Researcher: The site centres on a phenylalanine in a loop of the target, a thioredoxin-like fold domain-containing protein from the Asgard group.

The target sequence is: MSPGENTRTEKILYLVTQPGCVNCPAAKAVVEEAFEDTDIPVETINLQEMDDDLEFRLLEEQVFIASTPSIIVDNGGDLKLLYSGEVPTVDGIRRELGVA

The starting antibody Fv is: VH: QVQLVQSGAEVKKPGASVKVSCKASGYTSPADLAHWVRQAPGQGLEWMGYILIPTGITKYHQNFKDRVTMTRDTSISTAYMELSRLRSDDTAVYYCARSKGKPILAGILQYWGQGTTVTVSS VL: DIVMSQSPSSLSASVGDRVTITCKSSQSHREGSSFNLSLAWYQQKPGKSPKLLIYWISTRASGVPDRFSGSGSGTDFTLTISSLQPEDFATYYCQQYYPSITFGQGTKLEIK

Predicted complex (target, then binder):
């Protein structure tokens, strides 16, 4: 059996928040609604408590966090910033991840 | 108490290379980014690129991509910038700057070296 | 690359004046992203290295006096000095990091 022959779904969505973030509750509601019926895990991350390994991966992929909320997709180890400082529509973020 | 100390001034001829060093001392994070910024006489600041200190991963501005190499030696807390095929319009003060190794701070140049003057003349 | 345009390019003012410097970012061809909190301001005096003043649009760096403030949103940002002091005569640069670092061309603040 060759390595990687049984490729799994590897998408994870990170919602990066911080205390006092005015738009973060709305962003959380959008992400929860957009993906509640999908197999894409959604993780809400407090910017002040982000895991060291994720921080380093973001730096390696040259993904900088400039505002909150930030919405990042981890697609099989490839990190991409989708939204920064804004609340997407449910349909918009579904389209970005190919689930609409 | 963080200090960035750069190597001394250089005078070079067109076509040569220059390698500028930047040594960090005091309290620093091992995860920091080292940026390089130059300033030609009477001109503004021009970002050249950075190196991620732990890994050596680099990002270069398009204008320098073919001529710049950034390296580091973590054992002596030193970053290096080498610029090749020098031209007279490369005459400038070259600064190193450090940002914290967090994604929210990576583009914020908190600490600056004293600058290294490079003069390119025939 | 994102272009950062500062206004004015130079300014004469007196001690005690309120001074406003603006910075406008161009838009990239990438859609759906905004790095509104990616903006910083630096002060540089002749013969000296730049000094960080403001980051995340409005957060003052450690040791920066309260008379310095930043504001803005979208593509339009301002640095305000509420009561100009003798030591504030310098050149000021805005800077955005997205995805590369880009500086404005600078605003030279001179004594009238």
């Amino acid at each position: 059996m060759s390595p990687g022959e049984n490729t799994r779904t590897e998408k994870i969505l990170y919602l990066v928040t911080q205390p006092g973030c005015v738009n973060c509750p709305a962003a959380k509601a959008v992400v929860e609604e957009a993906f509640e019926d999908t197999d894409i895990p959604v993780e809400t991350i407090n910017l002040q408590e982000m895991d060291d390994d994720l921080e380093f991966r973001l730096l390696e992929e040259q993904v900088f966090i400039a505002s909150t909320p930030s919405i990042i997709v981890d697609n099989g180890g490839d990190l991409k910033l989708l939204y920064s400082g804004e609340v997407p529509t449910v349909d918009g973020i579904r389209r970005e991840l190919g689930v609409a | 108490q963080v200090q960035l100390v750069q190597s001394g001034a250089e005078v070079k001829k067109p076509g040569a290379s220059v390698k500028v060093s930047c040594k960090a001392s005091g309290y620093t994070s091992p995860a920091d980014l080292a940026h390089w910024v130059r300033q030609a006489p009477g001109q503004g600041l021009e970002w050249m690129g950075y190196i991620l200190i732990p890994t050596g991963i680099t990002k270069y501005h398009q204008n320098f991509k073919d001529r710049v190499t950034m390296t580091r030696d973590t054992s002596i807390s030193t970053a290096y910038m080498e610029l090749s095929r020098l031209r007279s319009d490369d005459t400038a003060v070259y600064y190193c700057a450090r940002s914290k190794g967090k994604p929210i701070l990576a583009g914020i140049l908190q600490y600056w070296g004293q600058g290294t003057t490079v003069t390119v003349s025939s | 690359d994102i272009v950062m345009s500062q206004s004015p390019s130079s300014l004469s003012a007196s001690v005690g004046d309120r001074v406003t410097i603006t910075c406008k970012s161009s838009q990239s061809h990438r859609e759906g992203s905004s790095f509104n909190l990616s903006l910083a301001w630096y002060q540089q005096k002749p013969g000296k290295s730049p000094k960080l003043l403001i980051y995340w649009i409005s957060t003052r760096a450690s040791g920066v006096p309260d008379r310095f403030s930043g504001s803005g949103s979208g593509t339009d940002f301002t640095l305000t000095i509420s009561s100009l002091q003798p030591e504030d005569f310098a050149t000021y640069y805005c800077q955005q990091y997205y995805p590369s670092i880009t500086f404005g061309q600078g605003t030279k603040l001179e004594i009238k």

Modeller: That residue is target Phe64, which starts against VH Tyr50, VH Ala106 and VL Tyr97. Numbering runs sequentially along each chain, and VH or VL marks the antibody. All structures and binding effects here are computed predictions, not experimental measurements.

Researcher: The first step is VL S34D, in CDR-L1. What does it do?

Modeller: It is expected to make little difference, so the start remains the running best. The serine only grazes target Ser67 and Ser84 through Glu86, and the aspartate only grazes target Val22 and Asn23. Neither seems to contribute much.

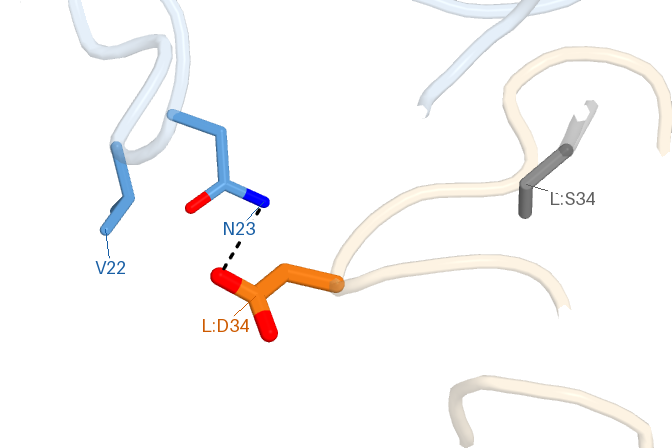
VL S34D near target Val22 and Asn23, with the old binder laid onto the new pose, the old side chain gray, the new orange and target residues blue. In every panel, a dashed line is a polar contact in that particular model; the text follows the consensus of the predictions, so the two can differ.

Researcher: What about VH P103Y, in CDR-H3?

Modeller: That is expected to hurt. The proline nestles among target Glu55, Leu58, Leu59 and Ile65, and its backbone hydrogen-bonds to that of Ile65. The variant has no reliable pose, so it is only an inference that tyrosine is too bulky.

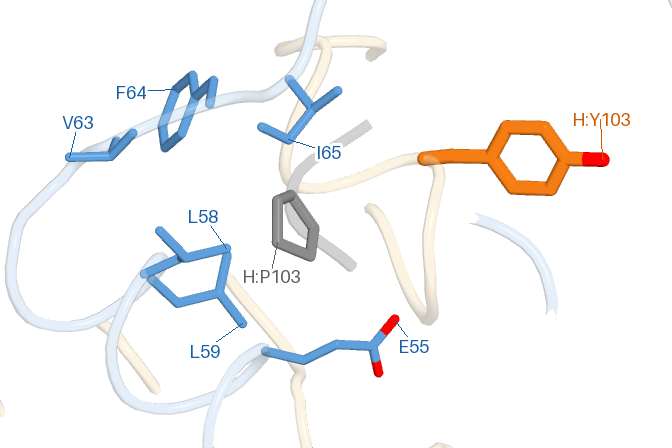
VH P103Y laid onto the earlier pose, with target Glu55, Leu58, Leu59 and Ile65.

Researcher: And VH L52K, in CDR-H2?

Modeller: It too is expected to hurt. The leucine rests on Leu59 and Glu60 of the target helix, while the lysine variant cannot be placed with confidence. Despite the nearby glutamate, this spot may prefer a nonpolar side chain.

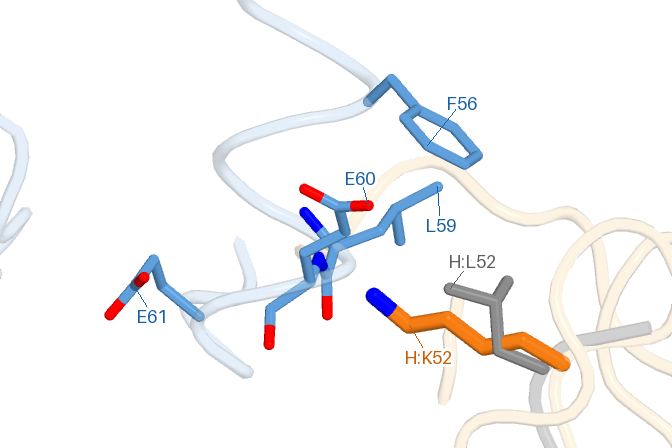
VH L52K laid onto the earlier pose, with target Phe56, Leu59 and Glu60.

Researcher: How does VH I104S fare in CDR-H3?

Modeller: It is expected to help greatly and gives a new running best. Isoleucine touches target Leu47 and Ile65, whereas serine keeps only Leu47, and VL Ser38 now meets target Ala66. The smaller side chain may let the target loop settle closer to VL.

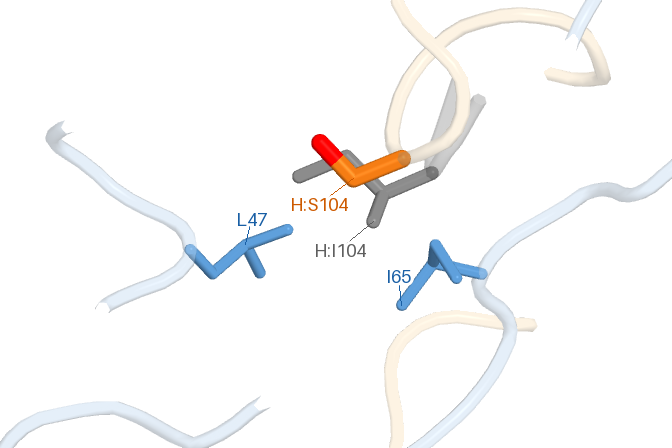
VH I104S with target Leu47 and Ile65.

Researcher: Next is VH P54A + VL S34N, in CDR-H2 and CDR-L1.

Modeller: The pair is expected to help, and both carry forward. The alanine lies against target Phe56, as the proline does. Where the serine has no lasting contact, VL Asn34 hydrogen-bonds to the backbone of target Leu82, leans on Tyr83 and pairs backbones with Ser84. VH Leu52 also gains target Phe56, and VL Tyr98 trades target Ala66 for Phe64. Engaging the target strand is a plausible cause, though this step cannot separate the replacements.

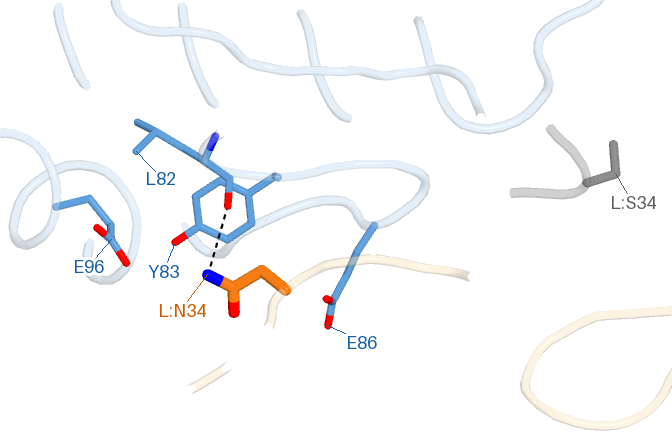
VL S34N with target Leu82, Tyr83 and Glu86, the old binder laid onto the new pose.

Researcher: What comes of VH A106P + VL Y97L, in CDR-H3 and CDR-L3?

Modeller: Together they are expected to hurt badly. The proline retains alanine's contact with target Phe64, and VL position 97 switches from target Ala66 to Phe64. CDR-L1 gains hydrogen bonds, but VH Leu33, Leu52 and Thr58 lose target Phe64, Leu59 and Gln62, respectively. Either replacement might be unseating VH.

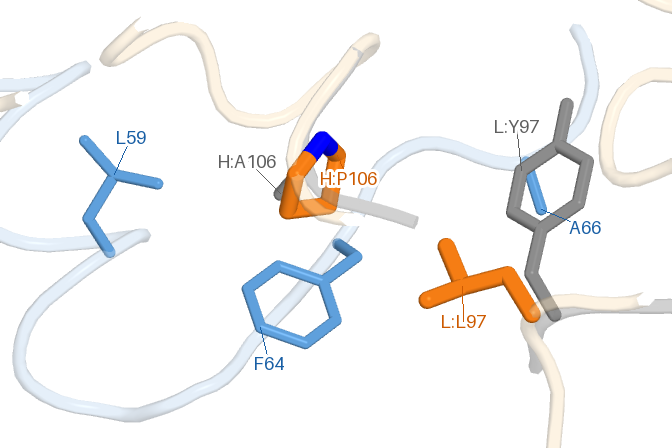
VH A106P + VL Y97L with target Leu59, Phe64 and Ala66.

Researcher: And VL N36I + VL S100P, in CDR-L1 and CDR-L3?

Modeller: These are expected to help, and both join the running best. Isoleucine preserves the backbone pairing with target Ser84, gives up a hydrogen bond to the Gly85 backbone, and lies across Glu86 as well as Gly85. Neither residue at VL position 100 steadily touches the target, though nearby VL Tyr98 regains target Ala66. Broader packing or a proline-stiffened loop could each account for the gain.

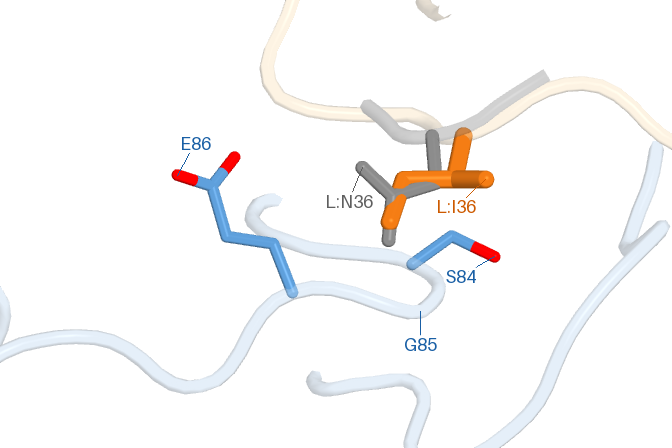
VL N36I with target Ser84, Gly85 and Glu86.

Researcher: Back in CDR-H3, what does VH P103F do?

Modeller: It is expected to hurt severely. No dependable pose replaces proline's fit between the target helix and Ile65. Since tyrosine also does poorly, the likely problem is a large ring or the loss of proline's backbone constraint.

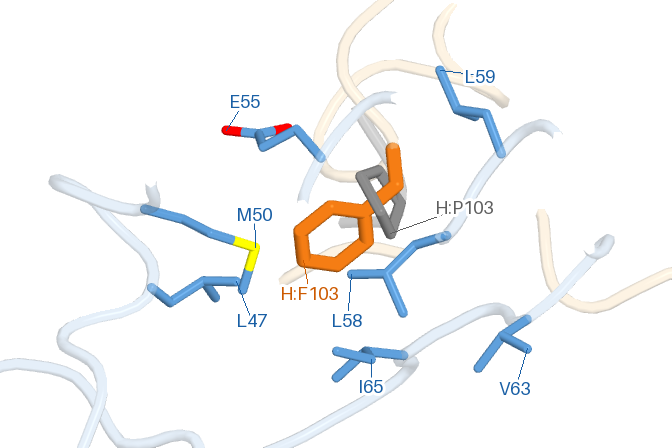
VH P103F laid onto the earlier pose, with target Leu47, Glu55, Leu58, Leu59 and Ile65.

Researcher: How about VL F35I, in CDR-L1?

Modeller: This replacement is expected to hurt. Phenylalanine spreads along the target strand from Leu81 to Ser84, while isoleucine just brushes Ser84. Both are hydrophobic, so the ring's reach and flat face probably matter.

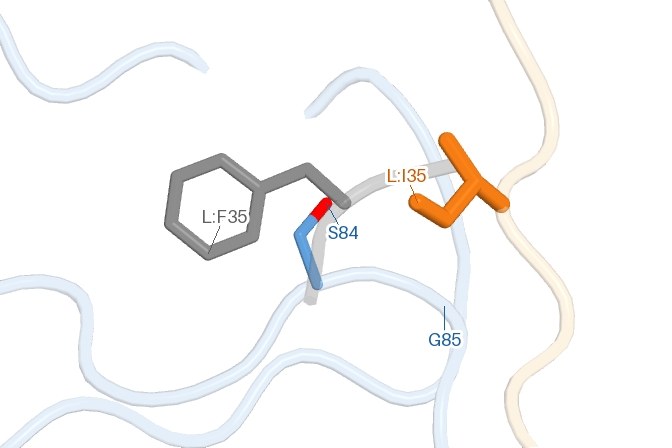
VL F35I with target Ser84 and Gly85, the old binder laid onto the new pose.

Researcher: VL Y97F removes a hydroxyl in CDR-L3. What follows?

Modeller: Removing it is expected to hurt. The ring keeps target Ala66 and adds Phe64, while VH Lys59 replaces VH Ile57 against target Gln62 and VL Phe35 loses target Tyr83. The hydroxyl shows no bond to the target, so the contacts offer no clear explanation.

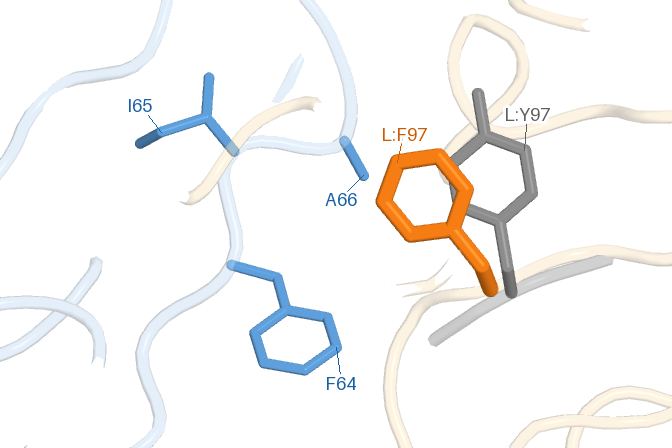
VL Y97F with target Phe64, Ile65 and Ala66.

Researcher: And next door, VL Y98D?

Modeller: Aspartate there is expected to hurt. Tyrosine sits against target Phe64 and Ala66 and hydrogen-bonds to Ser84 and the Ala66 backbone. Aspartate scarcely reaches Ala66, and VL Phe35 loses part of the strand. The short acid seems unable to bridge the target's loop and strand.

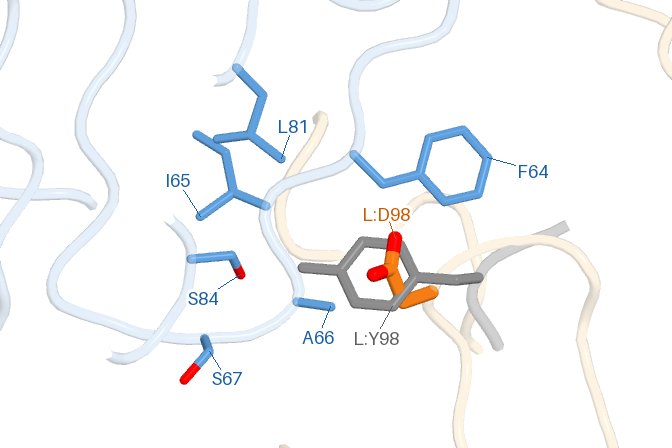
VL Y98D with target Phe64, Ala66 and Ser84.

Researcher: What about VL F35M + VL W56R, in CDR-L1 and CDR-L2?

Modeller: That combination is expected to hurt a great deal. Phenylalanine covers the target strand, and tryptophan covers target Leu47 and Ile65 through Thr68. Neither successor holds a stable contact, and VH Tyr50 loses its hydrogen bond to target Gln62. Losing both aromatic surfaces probably explains it, though their shares are unknown.

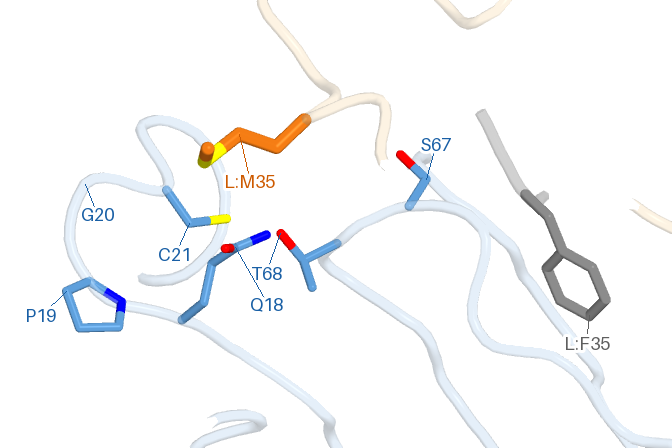
VL F35M with target Gln18, Ser67 and Thr68, the old binder laid onto the new pose.

Researcher: Then comes VH Y50H + VH G107A, in CDR-H2 and CDR-H3.

Modeller: This step is expected to hurt sharply. Histidine stays on target Phe64 but lacks tyrosine's hydrogen bond to Gln62. Alanine presses on Phe64, which glycine only skims, while VH Leu33 loses that ring and VH Thr58 loses its backbone bond to target Gln62. The cause could be lost bonding, crowding or both.

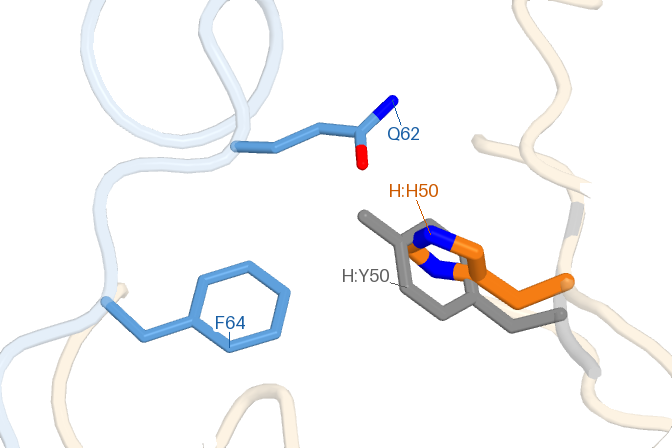
VH Y50H with target Gln62 and Phe64.

Researcher: What does VL N34D do in CDR-L1?

Modeller: It is expected to hurt. Asparagine's hold on target Leu82, Tyr83 and Ser84 gives way to glancing contact with Ser84 and Glu86, and VL His29, Ser38 and Tyr98 lose hydrogen bonds too. Aspartate's side chain cannot donate to a backbone carbonyl and may be repelled by target Glu86. That also fits its offering no advantage over serine earlier.

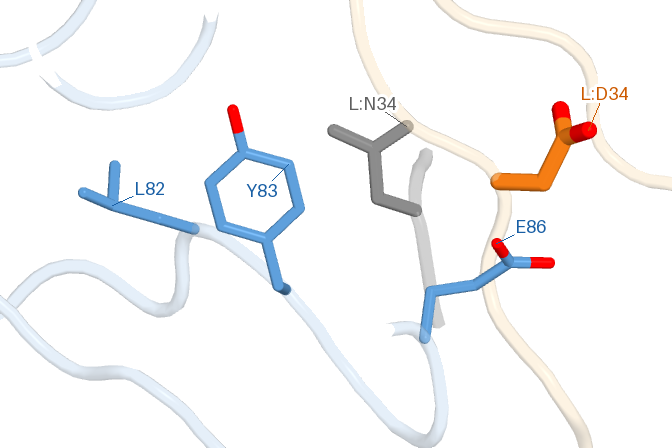
VL N34D with target Leu82, Tyr83 and Glu86.

Researcher: How does VH G107V + VL S38I fare, in CDR-H3 and CDR-L1?

Modeller: The two are expected to hurt heavily. Valine bears on target Phe64 more than glycine does, and isoleucine keeps target Ala66 but forfeits serine's hydrogen bond to its backbone. The pose shifts, with VH Leu33 leaving target Phe64 and VL Asn34 leaving target Tyr83. One or both branched side chains may be too large.

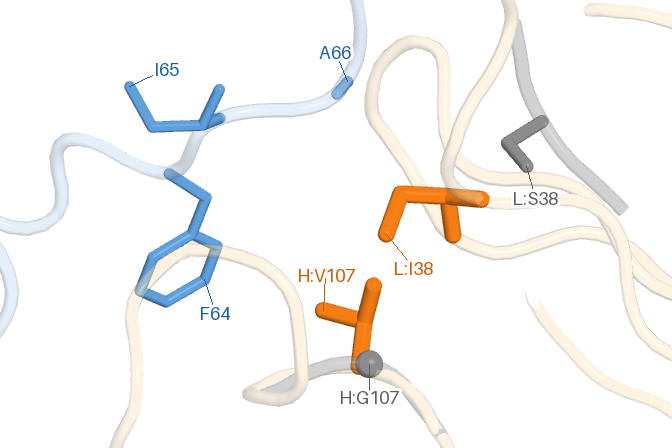
VH G107V + VL S38I with target Phe64, Ile65 and Ala66, the old binder laid onto the new pose.

Researcher: And VL N34D + VL F35I together?

Modeller: They are expected to hurt, as each is alone. In place of the broad hold on the strand, aspartate only brushes target Ser84 and Glu86, and isoleucine retains just Ser84. New backbone hydrogen bonds from CDR-L1 to target Ala66 and Ser67 apparently do not compensate.

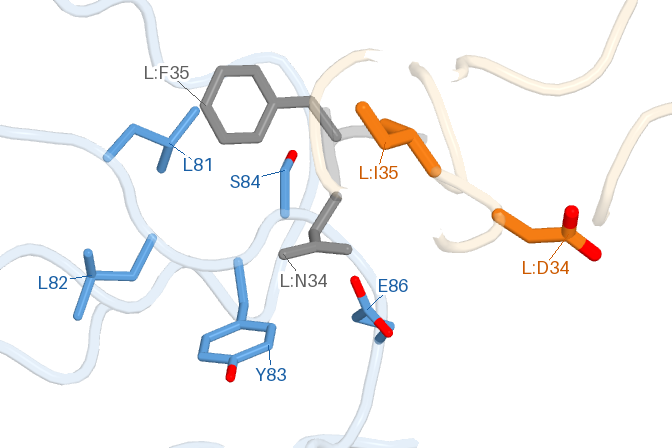
VL N34D + VL F35I with target Leu81 through Ser84 and Glu86.

Researcher: Which design ranks best overall?

Modeller: The one carrying VH P54A + VH I104S + VL S34N + VL N36I + VL S100P. Its interface is confidently modelled, and it is predicted to bind far better than the start.

Its sequence is: VH: QVQLVQSGAEVKKPGASVKVSCKASGYTSPADLAHWVRQAPGQGLEWMGYILIATGITKYHQNFKDRVTMTRDTSISTAYMELSRLRSDDTAVYYCARSKGKPSLAGILQYWGQGTTVTVSS VL: DIVMSQSPSSLSASVGDRVTITCKSSQSHREGSNFILSLAWYQQKPGKSPKLLIYWISTRASGVPDRFSGSGSGTDFTLTISSLQPEDFATYYCQQYYPPITFGQGTKLEIK

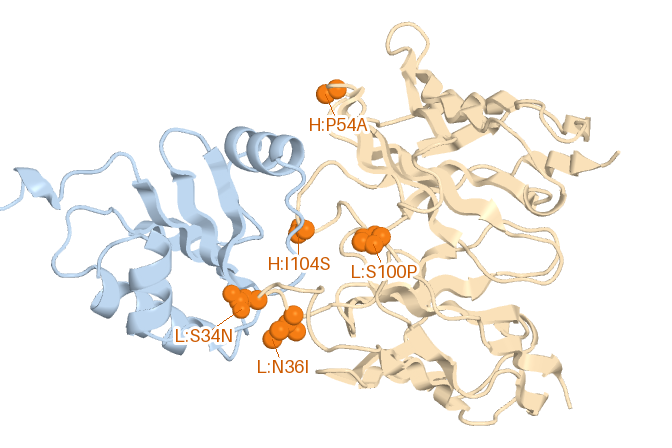
The whole final complex, with the target pale blue, the binder pale orange and side chains that differ from the start as orange spheres.

Researcher: So what does this target want from a binder?

Modeller: The predictions favor surrounding target Phe64 with VH Leu33, Tyr50 and Ala106 and VL Tyr98 and Pro99. Along the same loop, they favor hydrogen bonds from VH Tyr50 to target Gln62 and from VL Ser38 and Tyr98 to the target Ala66 backbone, with VL Trp56 and Tyr97 alongside. Toward the helix, they prefer nonpolar VH Leu52, compact VH Pro103 and small VH Ser104, with VH Lys102 forming a salt bridge to target Glu55. On the strand, they prefer an amide at VL position 34, an aromatic ring at 35 and backbone pairing with target Ser84.

They disfavor aromatics at VH 103, lysine at VH 52, aspartate in place of VL Asn34 or Tyr98, and trimming VL Phe35 or Tyr97. Extra bulk at VH 106, VH 107 or VL 38 also looks risky, though that evidence comes only from paired replacements.